User: Which surface of mitochondrial adenylate kinase 4 does this 63-residue minibinder cover?

Target: MASKLLRAVVLGPPGSGKGTVCERIARSFGLQHLSSGQFLRESLGGGGEAGALAQQYLERGLLVPDHVITRLMVAELEKRREQHWLLDGFPRTLGQAEALDGICQLDLVISLNIPFETLKDRLSARWVHPASGRVYNMDFNPPHTQGVDDLTGEPLVQREDDRPEAVAARLRKYKDAAKPVMELYKSRGILHSFSGTETNKIWPYVYTLLSSRIPPVLPEEEH

Starting binder: MRAYVERELRRQERLISPEDAFPRRTARRMAREVRSMSDEEALEIYRQFLRIRRAYQRLVDDF

A model of the two together, with the target as the first chain:
Amino acid sequence: MASKLLRAVVLGPPGSGKGTVCERIARSFGLQHLSSGQFLRESLGGGGEAGALAQQYLERGLLVPDHVITRLMVAELEKRREQHWLLDGFPRTLGQAEALDGICQLDLVISLNIPFETLKDRLSARWVHPASGRVYNMDFNPPHTQGVDDLTGEPLVQREDDRPEAVAARLRKYKDAAKPVMELYKSRGILHSFSGTETNKIWPYVYTLLSSRIPPVLPEEEH
Amino acid sequence: MRAYVERELRRQERLISPEDAFPRRTARRMAREVRSMSDEEALEIYRQFLRIRRAYQRLVDDF
Repeated sequence: MASKLLRAVVLGPPGSGKGTVCERIARSFGLQHLSSGQFLRESLGGGGEAGALAQQYLERGLLVPDHVITRLMVAELEKRREQHWLLDGFPRTLGQAEALDGICQLDLVISLNIPFETLKDRLSARWVHPASGRVYNMDFNPPHTQGVDDLTGEPLVQREDDRPEAVAARLRKYKDAAKPVMELYKSRGILHSFSGTETNKIWPYVYTLLSSRIPPVLPEEEH
Repeated sequence: MRAYVERELRRQERLISPEDAFPRRTARRMAREVRSMSDEEALEIYRQFLRIRRAYQRLVDDF
């Protein structure tokens, strides 16, 4: 424990449940869960250089380039050089993986392998309230009244990006970008893949792997 | 038109989650700016705000 810091990531496509898996690992093993989404929100809300650059793109309605996102993530991880951590959602591209190599050596990469049709169904079930940004999922987190936002009663909408054809394209894009990343980590012998349709079915195997690396602080959860 | 845009921007500022500070501050800023604009200018600011909201949501949803 004290002589070596653990650096681990959980990777998976949109809808894979990687955040949930990360939260369970963090709780069961006493690790700090670092959410790449939370890092983005905080950086965009703060005054740092990389955050300001990202805001410039957003103010023009443009996608934030990969190299800007990479700078944000590296900056946040640099603050945590002296900590164990567990990061979800980064790296997602080979360029990001190379930048991460510049600040640490990963010990463990957990990859969630979810069937394509399952991911499509989960992402296609997403609906949003435009004014607030509140997100609902018709399968996992539905609104109390069908088709309307719980707080305002206003209509929910499905984004064009969440139509089945668009979802399929987004999943293919993720897969293509992730392939060289997975090959890299496999060649280093640190990639561990887990397959299933639900977090509960994957969790026992993830727990077993982690228990062989670090002592748990909680018993394996039962559901 | 201008009054509507100002009211709607302030409404969205209240509805946006505090953890989404960037679009929340943007709504607040633009609500102040439209007070000195023509109706046509205010409508264009609102369209720009919606483009910013969309770009932001795409960014955070991917993570």

Model: It covers a largely hydrophobic patch around the target's L40, L44, L58 and I69, the loops around G61 and A131, and a charged region including R126 and R159. Every structure and outcome here is computed, and none has been confirmed by experiment. Each candidate is built on, and compared with, the best design so far: the incumbent.

User: Is binding preserved with D20->M and F63->A?

Model: No, predicted binding is greatly reduced. The binder's F63 rests against target S36, L40, I69, M73 and R92, whereas alanine reaches only S36. Binder position 20 also loses its salt bridge to target R41. Both losses plausibly matter.

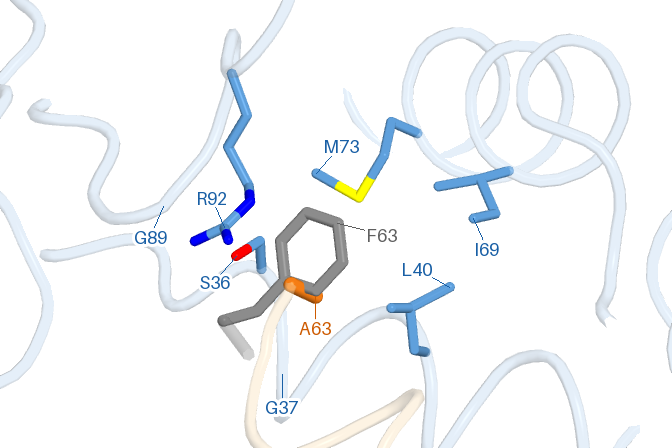
F63->A, with the old side chain gray, the new one orange, and target residues including L40, I69 and M73 blue. In every panel, a dashed line is a polar contact in that particular model; the text counts only contacts that most of the models share.

User: Do E19->D, F22->N and D62->N leave the target bound more firmly?

Model: No, less firmly in the model. The binder's F22 lies across target L44, Q55, L58 and E59, while asparagine offers just a hydrogen bond to Q55. Binder D19 only grazes target R41, and although binder N62 hydrogen-bonds to target S36, the neighboring F63 loses much of its packing. Reduced hydrophobic burial is a likely cause.

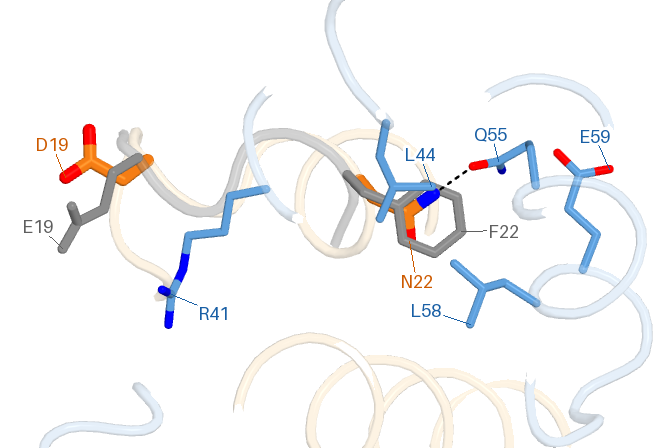
F22->N and E19->D beside target R41, L44, Q55 and L58.

User: Do E19->L and F63->Y tighten or loosen the modelled complex?

Model: Neither; it holds about as well. The binder's Y63 keeps most of the ring's contacts, losing target M73 but hydrogen-bonding to Q96. Binder L19 makes little contact with target R41. The starting design remains the incumbent.

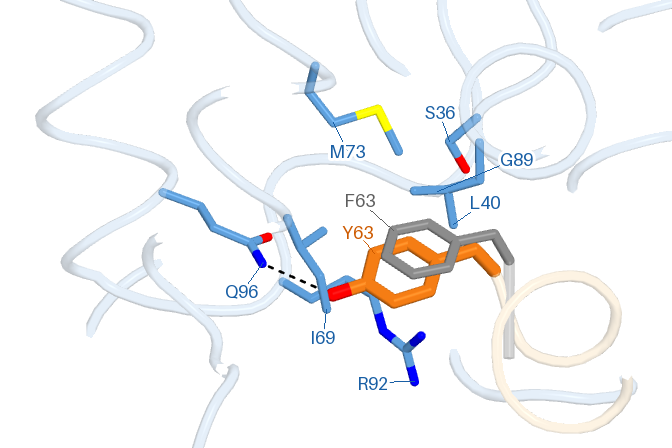
F63->Y among target L40, I69, M73 and Q96.

User: Suppose I52->V, A55->M and Q57->S are introduced. What happens to binding?

Model: Little difference is predicted. The binder's V52 still touches target E59, and binder position 57 stays peripheral. Methionine extends beyond target G61 to L62 and L63, but the added contact brings this candidate no evident gain.

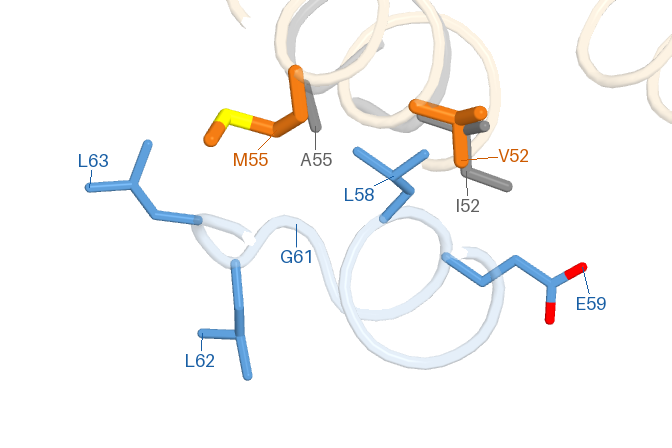
A55->M and I52->V near target E59, G61, L62 and L63.

User: Do A55->N and F63->Y give better affinity than the incumbent has?

Model: Yes, better predicted affinity, and both are carried forward. Where alanine merely touches target G61, the binder's N55 hydrogen-bonds to its backbone and leans on target L63. Binder Y63 again bonds to target Q96. Since the earlier tyrosine candidate is neutral, asparagine may contribute more, though neither change is tested alone.

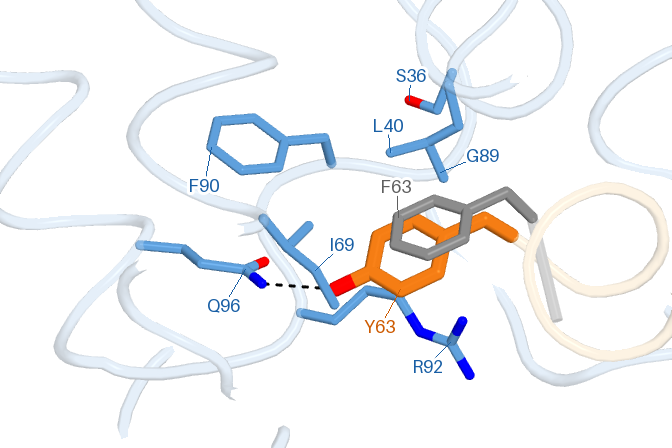
F63->Y with target S36, L40, I69, R92 and Q96.

User: Does binding survive Q48->L, I52->T and D61->E?

Model: It is predicted to survive and improve, so all three join the incumbent. Binder position 48 trades a hydrogen bond to the backbone of target E59 for packing against R60. Position 52 shifts from touching target E59 to contacting L58 and hydrogen-bonding to its backbone. The binder's longer E61 pairs with target R126 and R159 instead of R41. Any of these could contribute.

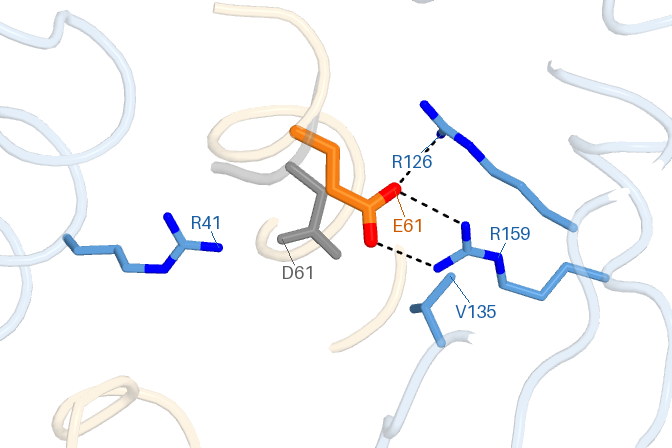
D61->E amid target R41, R126 and R159.

User: Is the target held more firmly with I16->M and R53->H?

Model: No, about as firmly in the prediction, and the incumbent stays. Methionine, like isoleucine, touches target S132. Histidine gives up the hydrogen bonds from binder R53 to the backbone of target P130 and A131, suggesting they are dispensable.

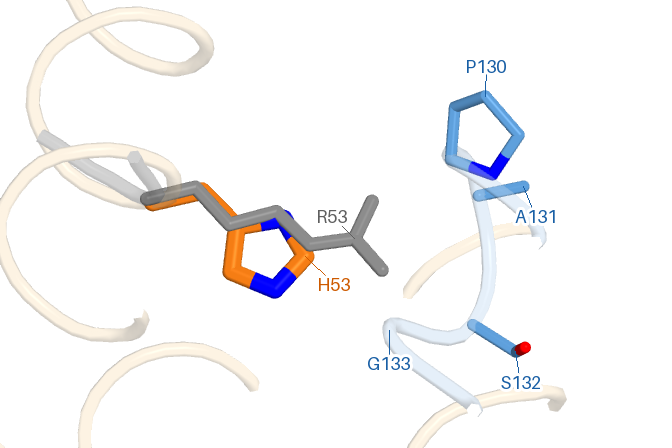
R53->H beside target P130, A131, S132 and G133.

User: In the model, do Q12->V, T52->N and D62->Q tighten or loosen the complex?

Model: They loosen it. The binder's V12 still meets target A131, and its N52 keeps the backbone bond to target L58. Binder Q62 retains a backbone hydrogen bond with target R92 but loses contact with P14. Removing a negative charge near the target's arginines may hurt, though the contacts give no clear explanation.

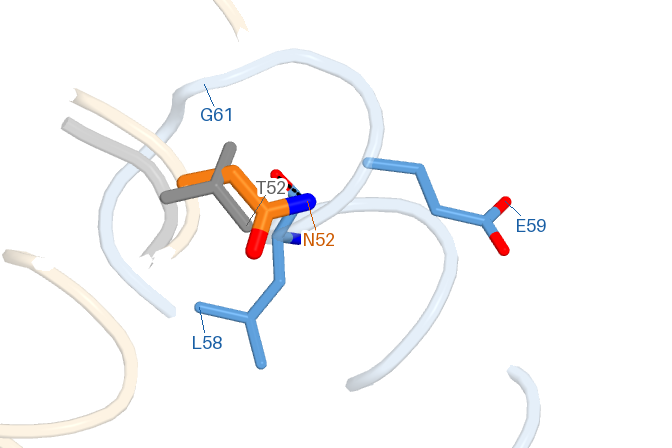
T52->N near target L58, E59 and G61.

User: What would A21->Y and N55->M do to binding?

Model: It is expected to weaken greatly. The binder's Y21 gains contact with target G45. Its M55 still touches target G61 and L63, but cannot replace the incumbent's hydrogen bonds to the G61 and L62 backbone. That backbone probably prefers a polar partner, although the bulky tyrosine may share the blame.

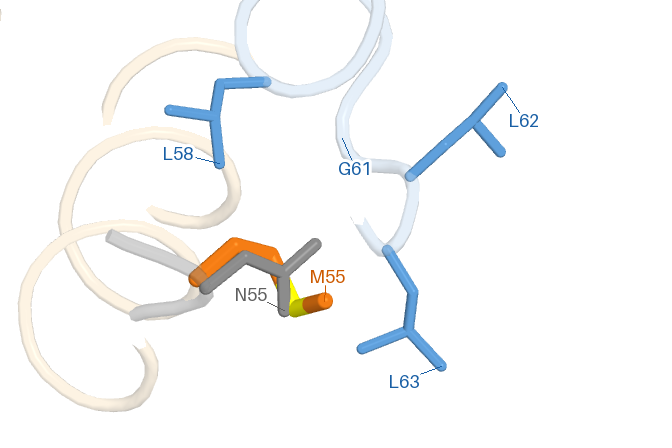
N55->M against target G61, L62 and L63.

User: Is affinity better with S17->A, T26->V and R53->F?

Model: No, predicted affinity is about equal, so none is kept. Binder position 17 loses a marginal contact with target S132, while binder V26 gains one with target E59. Phenylalanine replaces the arginine's hydrogen bonds with packing against target S132 and G133, again suggesting a tolerant position.

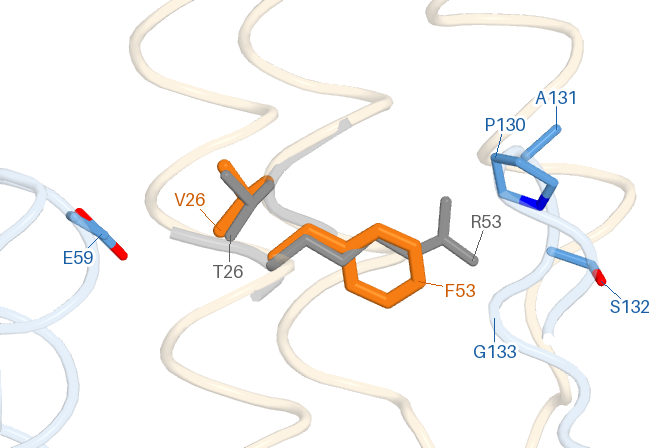
R53->F and T26->V with target E59, S132 and G133.

User: Is binding preserved in the candidate with E19->R and F22->Y?

Model: No, the model has it reduced. The binder's Y22 keeps target L44, Q55 and L58 but loses E59. Binder R19 scarcely reaches target R41, which the glutamate contacts. An awkward hydroxyl or the charge reversal near an arginine could be responsible.

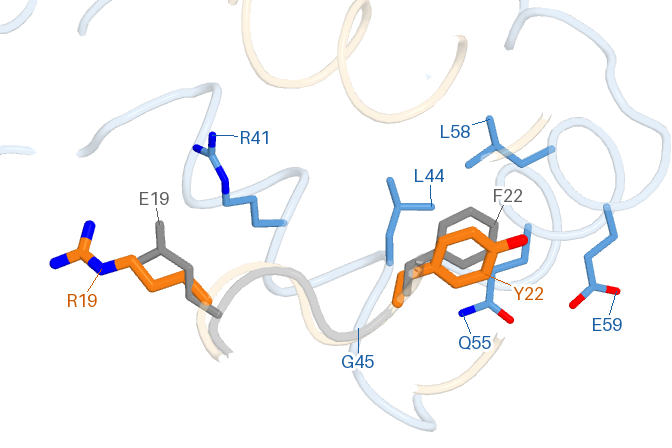
F22->Y and E19->R near target R41, L44, L58 and E59.

User: I'm curious whether E19->A, F22->E and R58->K hold the target more firmly.

Model: No, less firmly, by prediction. The binder's E22 replaces an aromatic ring with a negative charge close to target E59. Lysine loses the salt bridges from binder R58 to target D161 and D162, and alanine only brushes target R41. Repulsion and lost charge pairing are both plausible costs.

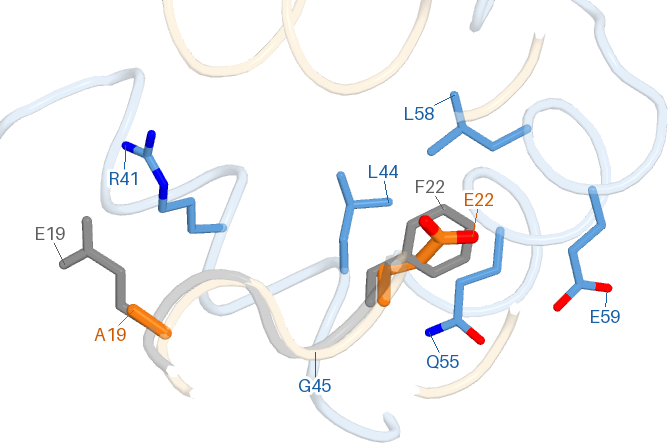
F22->E and E19->A beside target R41, L44, L58 and E59.

User: Is the computed complex tighter or looser with E19->S and Q57->L?

Model: Neither, so the incumbent stands. The binder's S19 largely lets go of target R41, and its L57, like the glutamine, only skims target R159. This tolerance at binder position 19 points toward F22 as the more sensitive site in candidates that change both.

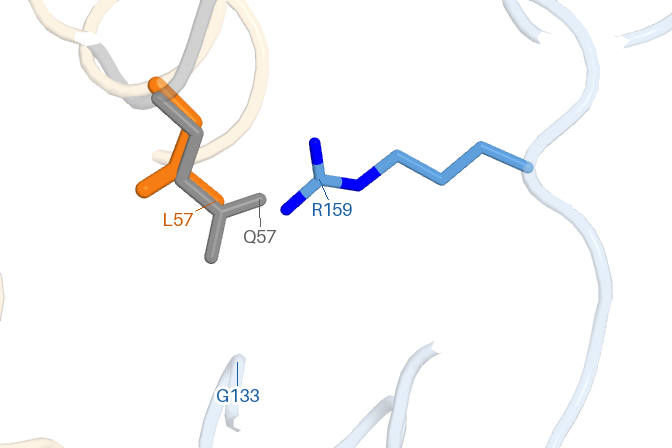
Q57->L near target G133 and R159.

User: Suppose the binder carries R11->Y and N55->Q. What follows?

Model: Binding is predicted to weaken. Binder position 11 exchanges a salt bridge with target E154 for a hydrogen bond and packing. The glutamine still touches target L63 but misses the backbone of G61 and L62. It may be too long for that geometry, though the lost salt bridge could also matter.

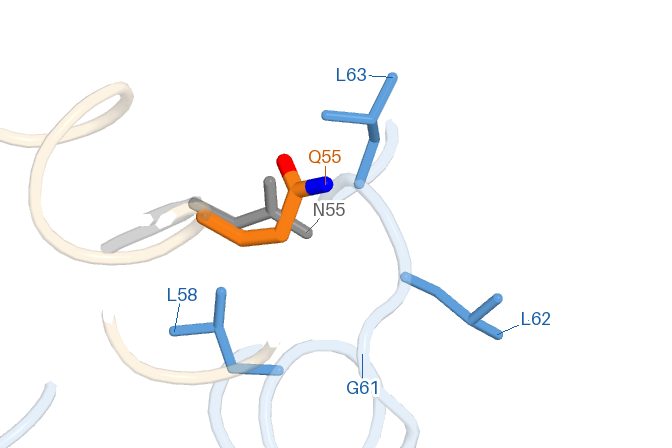
N55->Q beside target G61, L62 and L63.

User: Do Q57->R and E61->D improve on the incumbent's affinity?

Model: No, modelled affinity is about equal, and neither is adopted. The binder's R57 reaches the backbone of target P130 and A131, while binder R53 loses its bond to A131. The shorter acid switches from target R126 and R159 back to R41. The effects may offset each other, or both may be small.

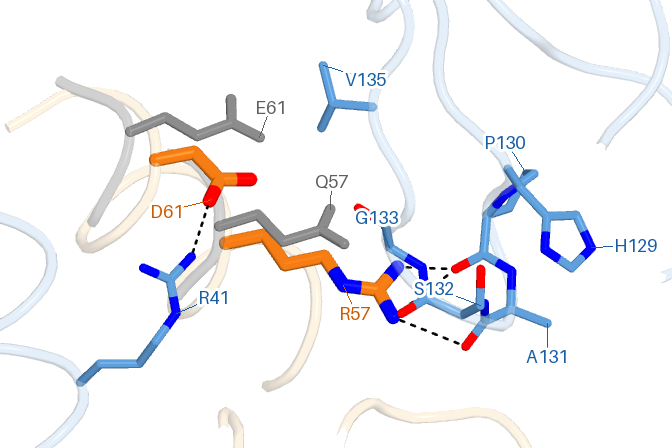
Q57->R and E61->D with target R41, P130, A131 and G133.

User: Which design is best overall, and what does this target want?

Model: The incumbent carrying Q48->L, I52->T, A55->N, D61->E and F63->Y is best, with predicted binding far better than the start's and a confidently modelled interface.

Final binder: MRAYVERELRRQERLISPEDAFPRRTARRMAREVRSMSDEEALEIYRLFLRTRRNYQRLVEDY

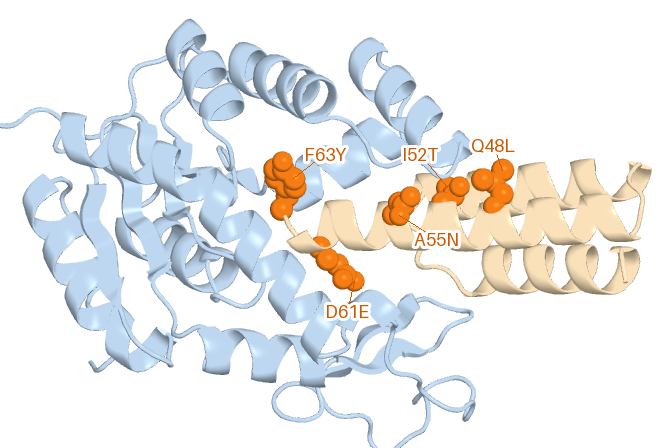
The whole final complex, with the target pale blue, the binder pale orange, and side chains that differ from the start as orange spheres.

Because the changes come in groups, each position's role is an inference. The predictions favor phenylalanine at binder position 22, against target L44 and L58, and an aromatic ring at binder position 63, against target L40 and I69, where binder L59 also sits. They favor short polar side chains, the binder's N55 and T52, bonding to the target backbone at G61, L62 and L58, with binder L48 alongside.

They also support keeping the binder's charged R11, D20, R58 and D62, plus an acid at 61, while binder positions 16, 53 and 57 appear tolerant. They argue against removing the ring at binder position 63, adding polarity at 22, or replacing the asparagine at 55 with a longer side chain.